The binder, an antibody Fv, covered a largely helical surface of a RidA family protein from Pseudomonadota, where acidic side chains lay beside a lysine, a tyrosine and a few small hydrophobic residues. All structures and binding effects described here were computed, and none was measured.

The target sequence was: MTIERIRVKTRSSPVLRHNDTVYLTGQIGEGATVTEQTKSCLARIDALLAEVGTDKRHLLQATIWLADMGDYDAVNEVWDAWVPEGCAPVRSCGEVSVLDPNSRVEIIIIAAMPAA

The starting Fv was: VH: DVQLQESGPSLVKPSQTLSLTCSVTGDSVSDGSWSWIRKFPGNRLEYMGYVNIAGKTFYNPSLKSRISITRDTSKNQYYLDLNSVTTEDTATYYCANLRRYYWGQGTLVTVSA VL: DIVLTQSPATLSVTPGNSVSLSCRASQSVRFALHWYQQKSHESPRLLIKYINKLESGIPSRFSGSGSGTDFTLSINSVETEDFGMYFCQQGEDKPFTFGGGTKLEIK

Modelled complex:
Amino acid sequence: MTIERIRVKTRSSPVLRHNDTVYLTGQIGEGATVTEQTKSCLARIDALLAEVGTDKRHLLQATIWLADMGDYDAVNEVWDAWVPEGCAPVRSCGEVSVLDPNSRVEIIIIAAMPAA
Amino acid sequence: DVQLQESGPSLVKPSQTLSLTCSVTGDSVSDGSWSWIRKFPGNRLEYMGYVNIAGKTFYNPSLKSRISITRDTSKNQYYLDLNSVTTEDTATYYCANLRRYYWGQGTLVTVSA
Amino acid sequence: DIVLTQSPATLSVTPGNSVSLSCRASQSVRFALHWYQQKSHESPRLLIKYINKLESGIPSRFSGSGSGTDFTLSINSVETEDFGMYFCQQGEDKPFTFGGGTKLEIK
């Protein structure tokens, strides 16, 4: 049983796998609207999960940080369409002041590897 | 500044297909979850279903396989088809986005011979 | 389906008095409970979302409270423009459902 760290940086690892569990560093997206930023963020999450051999059918936990809770409905419109039927993770969503001024949403994912 | 407008026939014969169009302005159909809701005589509201940002649908089980909701992003419209209607389908039909709380004005559809 | 039961079915009130409208859910809807007003020949208008978040442009005499399964819409000092139908709606579980409505009318 080992810890695999992908593209380790000084302060963080973008992706970490320990046994059957995958941890992603918080993801942000680009776009002029929170809808666009959320779509971009989830596309980046899809790419990172695919890189390590899993996908959004294997989500375990999602933490969503919003710069402003007024964006809750718009983020959920994108999120709810992205999550596969029956595969919703445990989820927490809250307001956080640590996002940079241009980022309105940050999503933190823990996922499982598919069964062998 | 977002407007939803229903259009379609006001009278449909039993056993036919009820077909309605919702025209959306001020927002993109590809950027939301778009619903149909109907209000029966006697003020009972029934949620019928949606088409979401990914183009996936949800249909109320009470309507089973009779309902179809589709969209055309190039026209910024979405549609309701309700098959095999009976007089019990007489209602005011609304298009809506329940995540952003937008509603159309509603269109009365009467099902009668 | 989550059933929303609204009471009373009709509420007669003299303008200037305060009223409370009840919505009770058959199972928890957590905080996904919204209130609409609908006048004759109009579409529903959102008053309050997520139990107690007053929608922009809605007078502050409207307020919401409750949790889980029991919810209340309060109108402090009813005005003549407030008469009409009031519906609660849950957004917690599909299919989304509406209450049967409360008619607010002049006494």

Numbering is sequential along each chain and follows no antibody scheme. Binder residues are prefixed VH or VL, and all others belong to the target.

In the starting model, Glu77 formed a salt bridge with VH Arg100 and hydrogen bonds with VH Asn97 and the backbone of VH Ser33. Asp73, one helical turn away, was held by VH Tyr101, VL Tyr50 and VL Lys49. Further salt bridges joined VH Asp31 to Lys39 and VH Arg99 to Asp80. Each mutant was made from, and compared with, the best design so far, termed the baseline.

VL F31W with VL Y50R was predicted to destabilize the complex severely. VL Phe31 and VL Tyr50 had both rested against Tyr72, and the latter had also packed and hydrogen-bonded with Asp73. The mutant could not be placed reliably on the target. Arginine might complement an aspartate in charge, but it may have been a poor substitute for the aromatic ring.

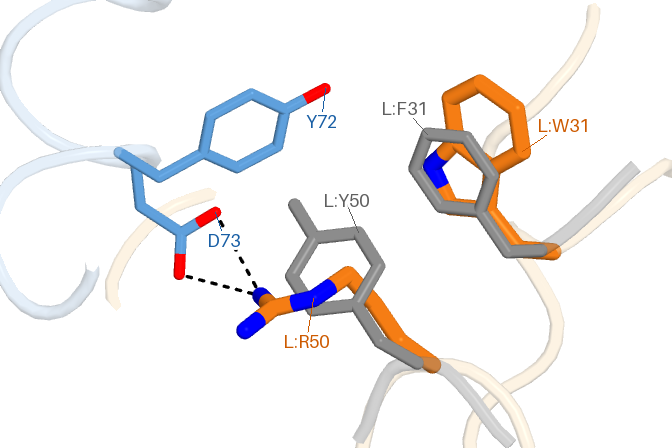
VL Y50R and VL F31W are shown near Tyr72 and Asp73, with old side chains in gray, new ones in orange and target residues in blue. These views use one predicted model apiece and draw its polar contacts as dashes; the text goes by what most predictions agree on, which may be fewer bonds.

The mutant carrying VH S30K and VH R99Y behaved in the model as an improved binder and became the baseline. In CDR-H3, VH Tyr99 traded the salt bridge to Asp80 for a hydrogen bond and lay along Asp73, Asn76, Glu77 and Asp80. VH Lys30 found no lasting partner, while VL Phe31 gained contact with Met69 and VL Lys53 paired with Asp68. The ring's broader coverage of the helix was a plausible cause, although neither change was tested alone.

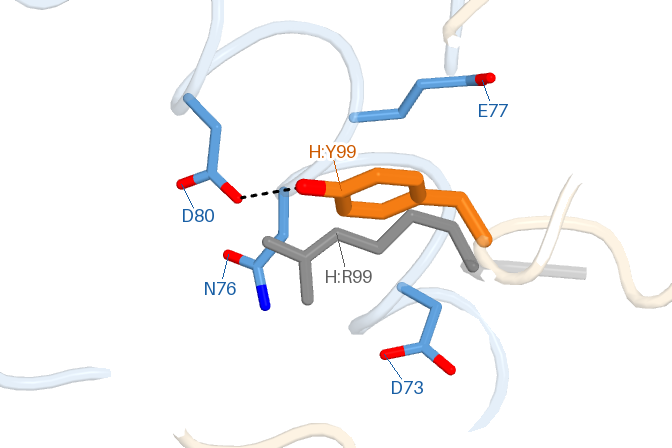
VH R99Y is shown with Asp73, Asn76, Glu77 and Asp80.

When VH A54V and VL F31W were introduced, predicted binding stayed about the same, and neither was kept. The valine only grazed Ala81, against which the alanine had packed, and the tryptophan met Met69 and Tyr72 as the phenylalanine had. The extra bulk thus found no new partners. Tolerance of tryptophan here suggested, without proving, that VL Y50R had been the more damaging change earlier.

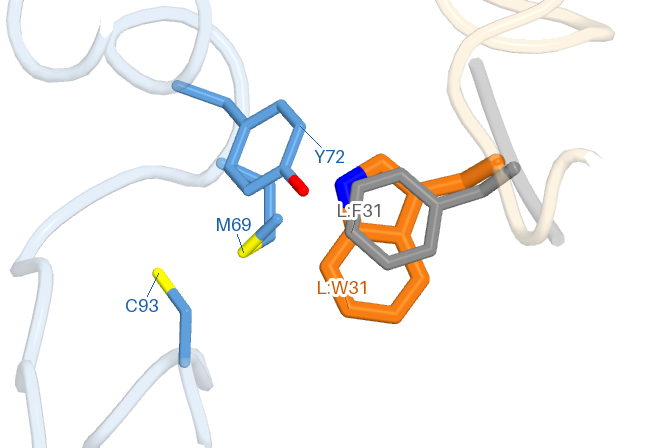
VL F31W is shown with Met69, Tyr72 and Cys93.

For VH L98Y, far weaker binding was computed. The leucine had made only marginal contact with Asp73, yet the mutant yielded no dependable model of the complex. So slight a contact did not explain the loss; the larger ring may have disturbed CDR-H3, whose neighbouring residues held Glu77.

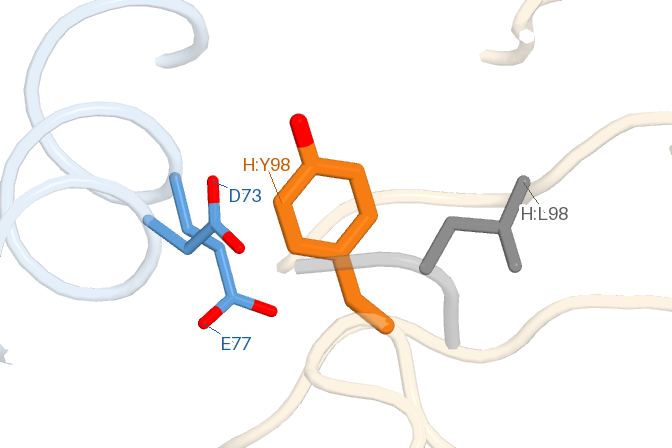
VH L98Y is shown with Asp73 and Glu77.

VH N52I with VH R100D greatly destabilized the modelled complex. VH Asn52 had sat against Ala81 and VH Arg100 had paired with Glu77, but the mutant's binding mode was uncertain. An aspartate facing Glu77 would be expected to turn attraction into repulsion, although the isoleucine's share could not be separated.

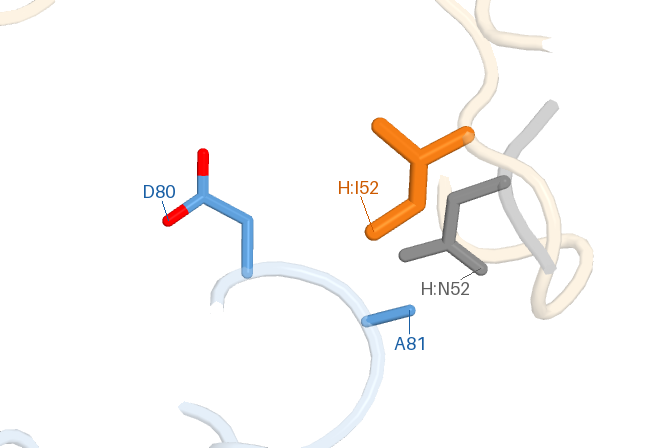
VH N52I is shown with Asp80 and Ala81.

The mutant combining VH D31Y and VL H34I was predicted to bind about as well as the baseline, which was retained. It lost the salt bridge from VH Asp31 to Lys39 and the hydrogen bond from VL His34 to Asp73, and the new tyrosine merely brushed Lys39 and Glu77. Salt bridges appeared from VL Lys49 to Asp73 and from VL Lys94 to Glu85, possibly in compensation.

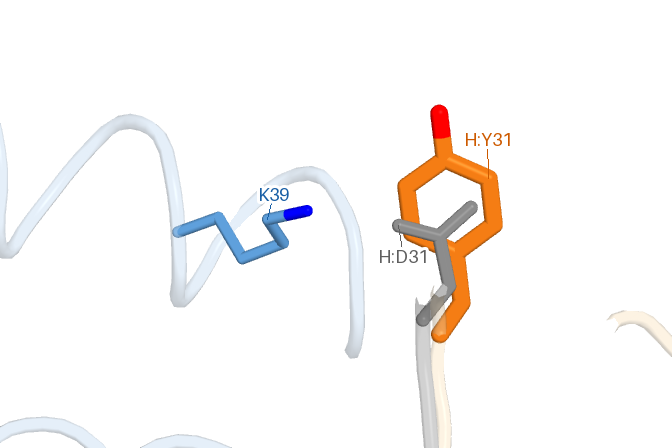
VH D31Y is shown with Lys39.

When VH D31S and VH Y99Q were introduced, predicted binding weakened sharply. No trustworthy complex emerged. Serine lacked the charge that had paired with Lys39, and glutamine, though able to hydrogen-bond, lacked the flat ring that had stretched from Asp73 to Asp80. Either loss could have contributed.

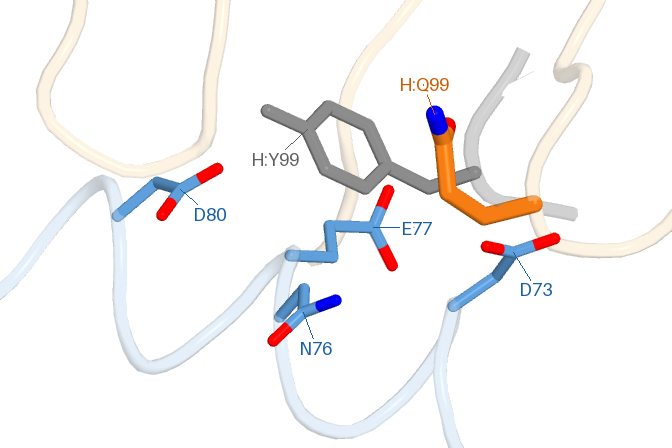
VH Y99Q is shown with Asp73, Asn76, Glu77 and Asp80.

For VH S33F with VH Y99E, the calculation gave much weaker binding, with no reliable placement of the Fv. The small VH Ser33 had fitted against Glu77 and bonded to it through the backbone, an arrangement that phenylalanine may have crowded. The glutamate, meanwhile, replaced the tyrosine ring with a negative charge where Asp73, Glu77 and Asp80 would probably repel it.

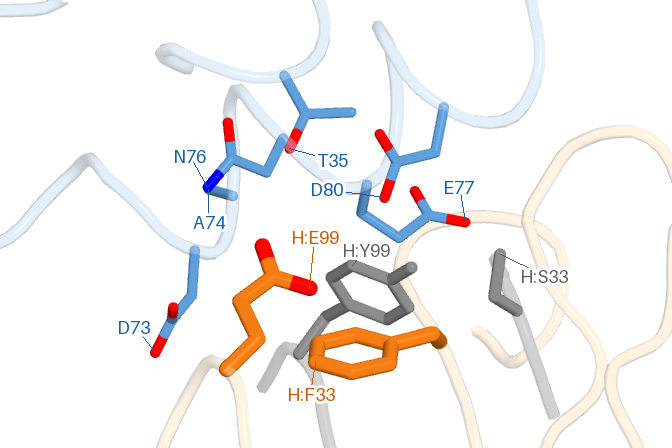
VH Y99E and VH S33F are shown with Thr35, Asp73, Ala74, Asn76, Glu77 and Asp80.

VH I53A left the predicted stability of the complex essentially unchanged and was not adopted. The CDR-H2 isoleucine had covered Glu77, Val78 and Ala81, whereas alanine scarcely reached Ala81. Either this packing contributed little, or a new hydrogen bond from VH Lys56 to the Val83 backbone offset its loss.

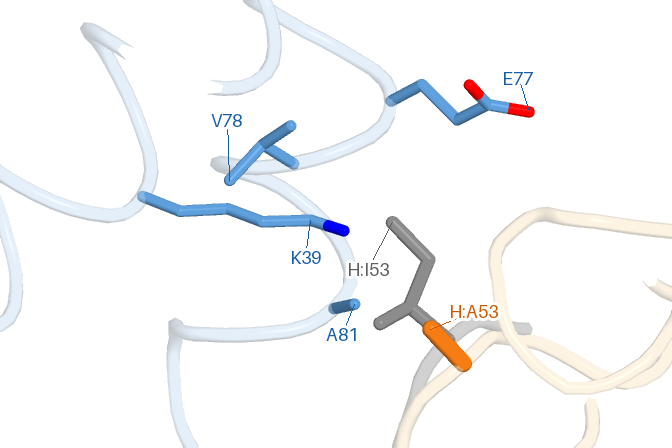
VH I53A is shown with Lys39, Glu77, Val78 and Ala81.

The mutant bearing VH Y99A and VL K53F behaved as a poorer binder in the model. Alanine still touched Asp73 and Glu77 but no longer reached Asn76 or Asp80. The phenylalanine kept neither the lysine's salt bridge to Asp68 nor its contact with Met69, and VH Lys30 came close to the like-charged Lys39. Both sites lost polar contacts, so the decline could not be assigned to one.

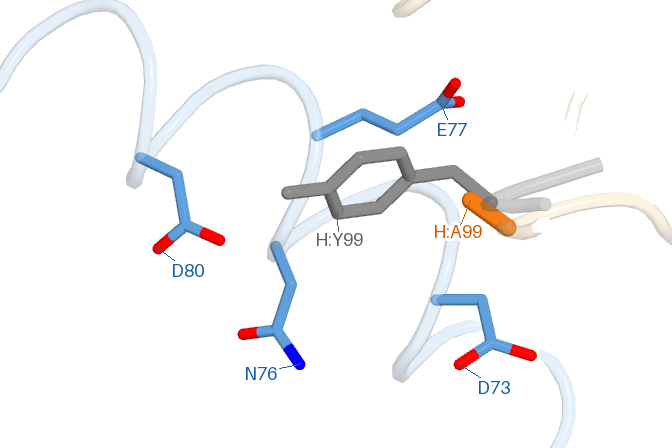
VH Y99A is shown with Asp73, Asn76, Glu77 and Asp80.

With VH I53G and VL K94Q introduced, binding was expected to stay about the same, and the baseline stood. Glycine gave up the isoleucine's packing, and glutamine gave up a salt bridge to Asp80. New hydrogen bonds to the target backbone, from VH Lys56 to Asp80 and Val83 and from VL Arg30 to Cys93, may have made up the difference.

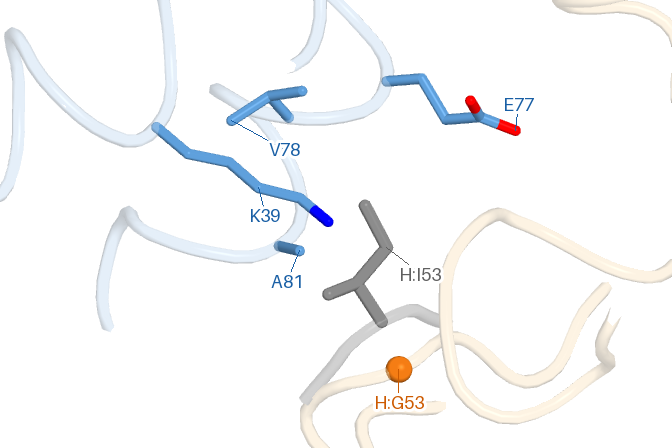
VH I53G is shown with Lys39, Glu77, Val78 and Ala81.

For VL R30E, tighter binding was computed, and the change was carried forward. Neither side chain at this CDR-L1 position engaged the target consistently. Elsewhere, VL Lys49 regained its salt bridge to Asp73 and VH Lys56 bonded to the Ala81 backbone, while VH Tyr99 and VL Tyr50 shed contacts with Asp73 and VL Phe31 left Met69. These exchanges did not clearly explain the gain, which may have reflected longer-range electrostatics or a shift in the Fv's position.

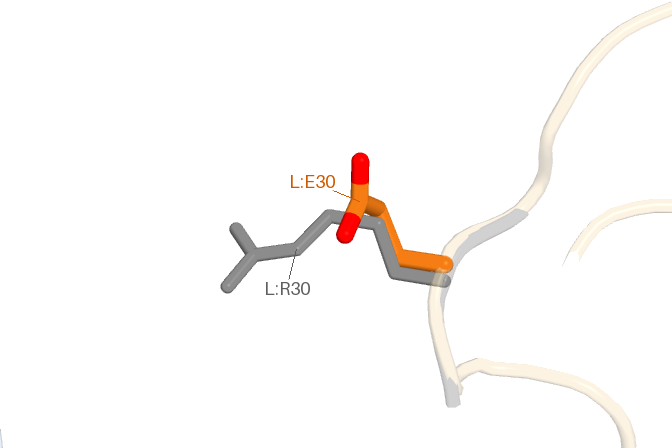
VL R30E is shown with the old binder laid onto the new pose and no target residue close enough to be drawn.

VL A32L left the modelled complex about as stable as before and was not retained. Neither alanine nor leucine made persistent contact with the target, so the added hydrophobic surface apparently went unused. A new contact between VH Arg100 and Ala74 brought no evident benefit.

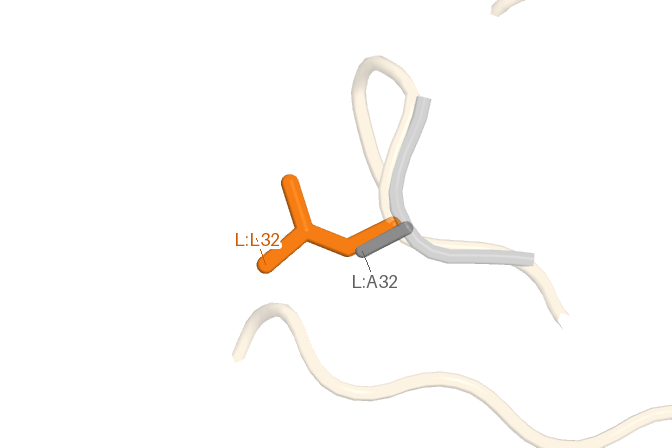
VL A32L is shown with no target residue near enough to be drawn.

The VH R100L mutant behaved as a badly compromised binder in the prediction. Leucine could not replace the salt bridge to Glu77 and found no other stable contact. VH Asn97 also lost its hydrogen bond to that glutamate, and VH Ala54 and VH Lys56 released Ala81. Gains elsewhere, including a hydrogen bond from VH Ser33 to Glu77, were insufficient, perhaps because an enclosed carboxylate is poorly served by a nonpolar neighbour.

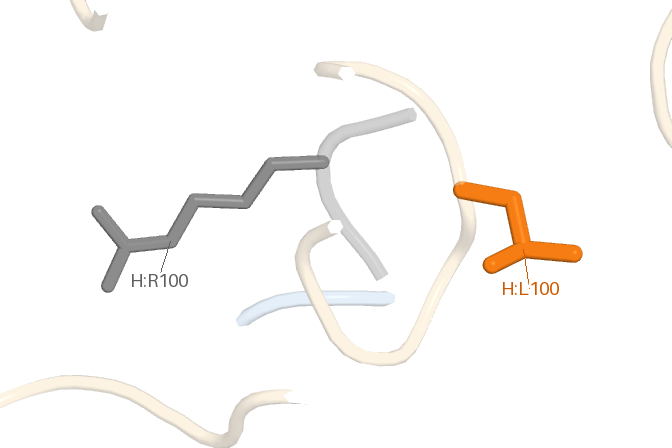
VH R100L is shown with the old binder laid onto the new pose and no target residue within drawing range.

When VH S33N and VL N52S were introduced, predicted binding improved, and both entered the baseline. VH Asn33 preserved the backbone hydrogen bond to Glu77, packed against that residue and added a bond to its main chain. VH Ile53 reached Lys39, although VH Ala54 and VH Lys56 lost touch with Ala81. VL position 52 had no regular target contact before or after, making the VH asparagine the likelier, though unproven, contributor.

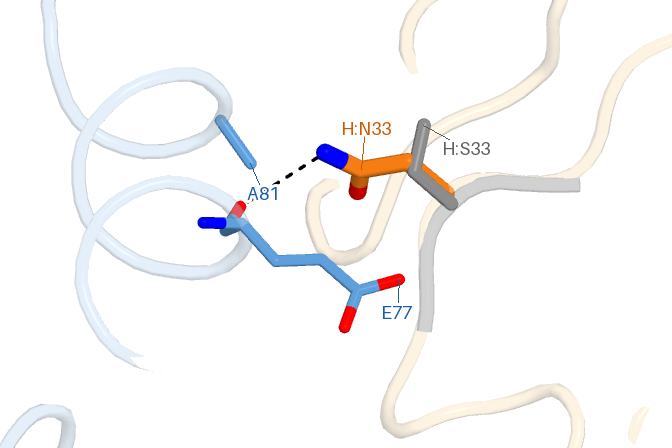
VH S33N is shown with Glu77 and Ala81.

For VH I53M with VH R100N, computed binding was essentially unaltered, and the baseline was kept. Methionine maintained contact with Glu77 and Val78 but not Lys39. The asparagine lost both the salt bridge to Glu77 and a hydrogen bond to Thr35. The contacts did not explain why this was tolerated when leucine was not; a polar side chain may have suited the site better, or VH Asn33 or the methionine may have cushioned the loss.

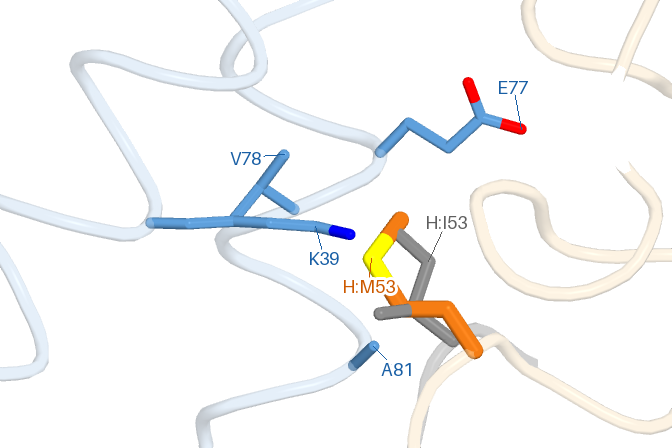
VH I53M is shown with Lys39, Glu77, Val78 and Ala81.

VH D31F was predicted to destabilize the complex strongly. Phenylalanine lay against Lys39 but could not pair with its charge, and VH Asn33 lost its bond to the Glu77 main chain. The missing salt bridge was probably not the whole cause, since tyrosine had been tolerated here alongside VL H34I in an earlier baseline. Its hydroxyl, or the different surrounding residues, may have mattered.

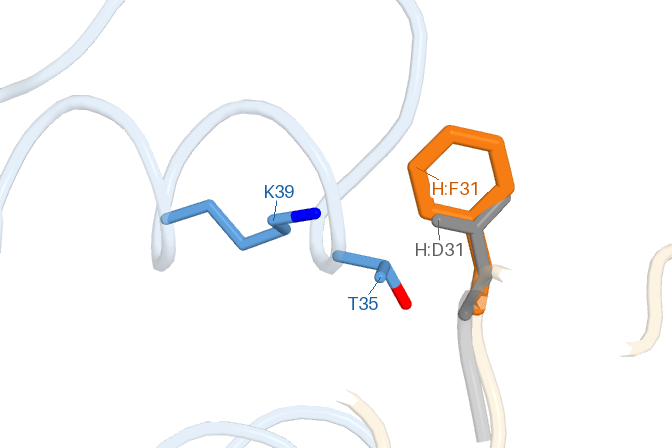
VH D31F is shown with Thr35 and Lys39.

The best design overall combined VH S30K, S33N and R99Y with VL R30E and N52S. It was predicted to bind far better than the starting Fv, and its interface was modelled with confidence.

Its sequence was: VH: DVQLQESGPSLVKPSQTLSLTCSVTGDSVKDGNWSWIRKFPGNRLEYMGYVNIAGKTFYNPSLKSRISITRDTSKNQYYLDLNSVTTEDTATYYCANLYRYYWGQGTLVTVSA VL: DIVLTQSPATLSVTPGNSVSLSCRASQSVEFALHWYQQKSHESPRLLIKYISKLESGIPSRFSGSGSGTDFTLSINSVETEDFGMYFCQQGEDKPFTFGGGTKLEIK

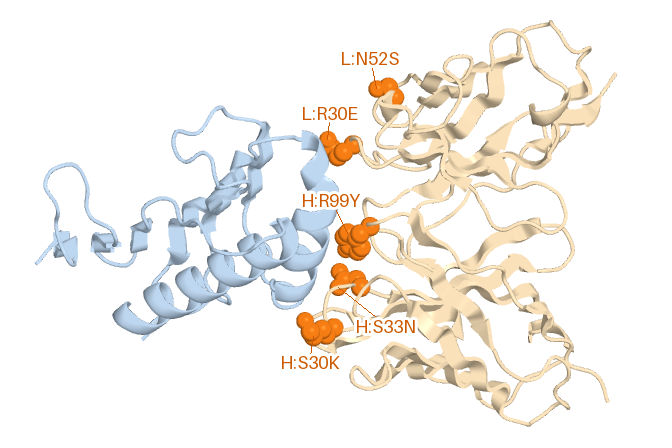
The final complex is shown with the target in pale blue, the binder in pale orange and the side chains that differ from the start as orange spheres.

Taken together, the predictions favored a binder that met the target's acidic helix with hydrogen-bond donors, tyrosine rings and well-placed positive charges. Glu77 was central, held by VH Asn33, VH Asn97 and VH Arg100, although the arginine could give way to asparagine in one context. Tyrosines at VH 99, VH 101 and VL 50 combined packing with hydrogen bonds to Asp80 or Asp73, while VL Lys49 and VH Asp31 supplied complementary charges for Asp73 and Lys39, respectively. Away from direct contact, glutamate was preferred to arginine at VL 30, and VH 53 accepted side chains of very different size. The models disfavored tyrosine at VH 98, leucine at VH 100 and phenylalanine at VH 31. On the weaker evidence of paired changes, they also argued against acidic residues at VH 99 or VH 100, a bulky ring at VH 33, and removal of the tyrosine at VH 99 or VL 50.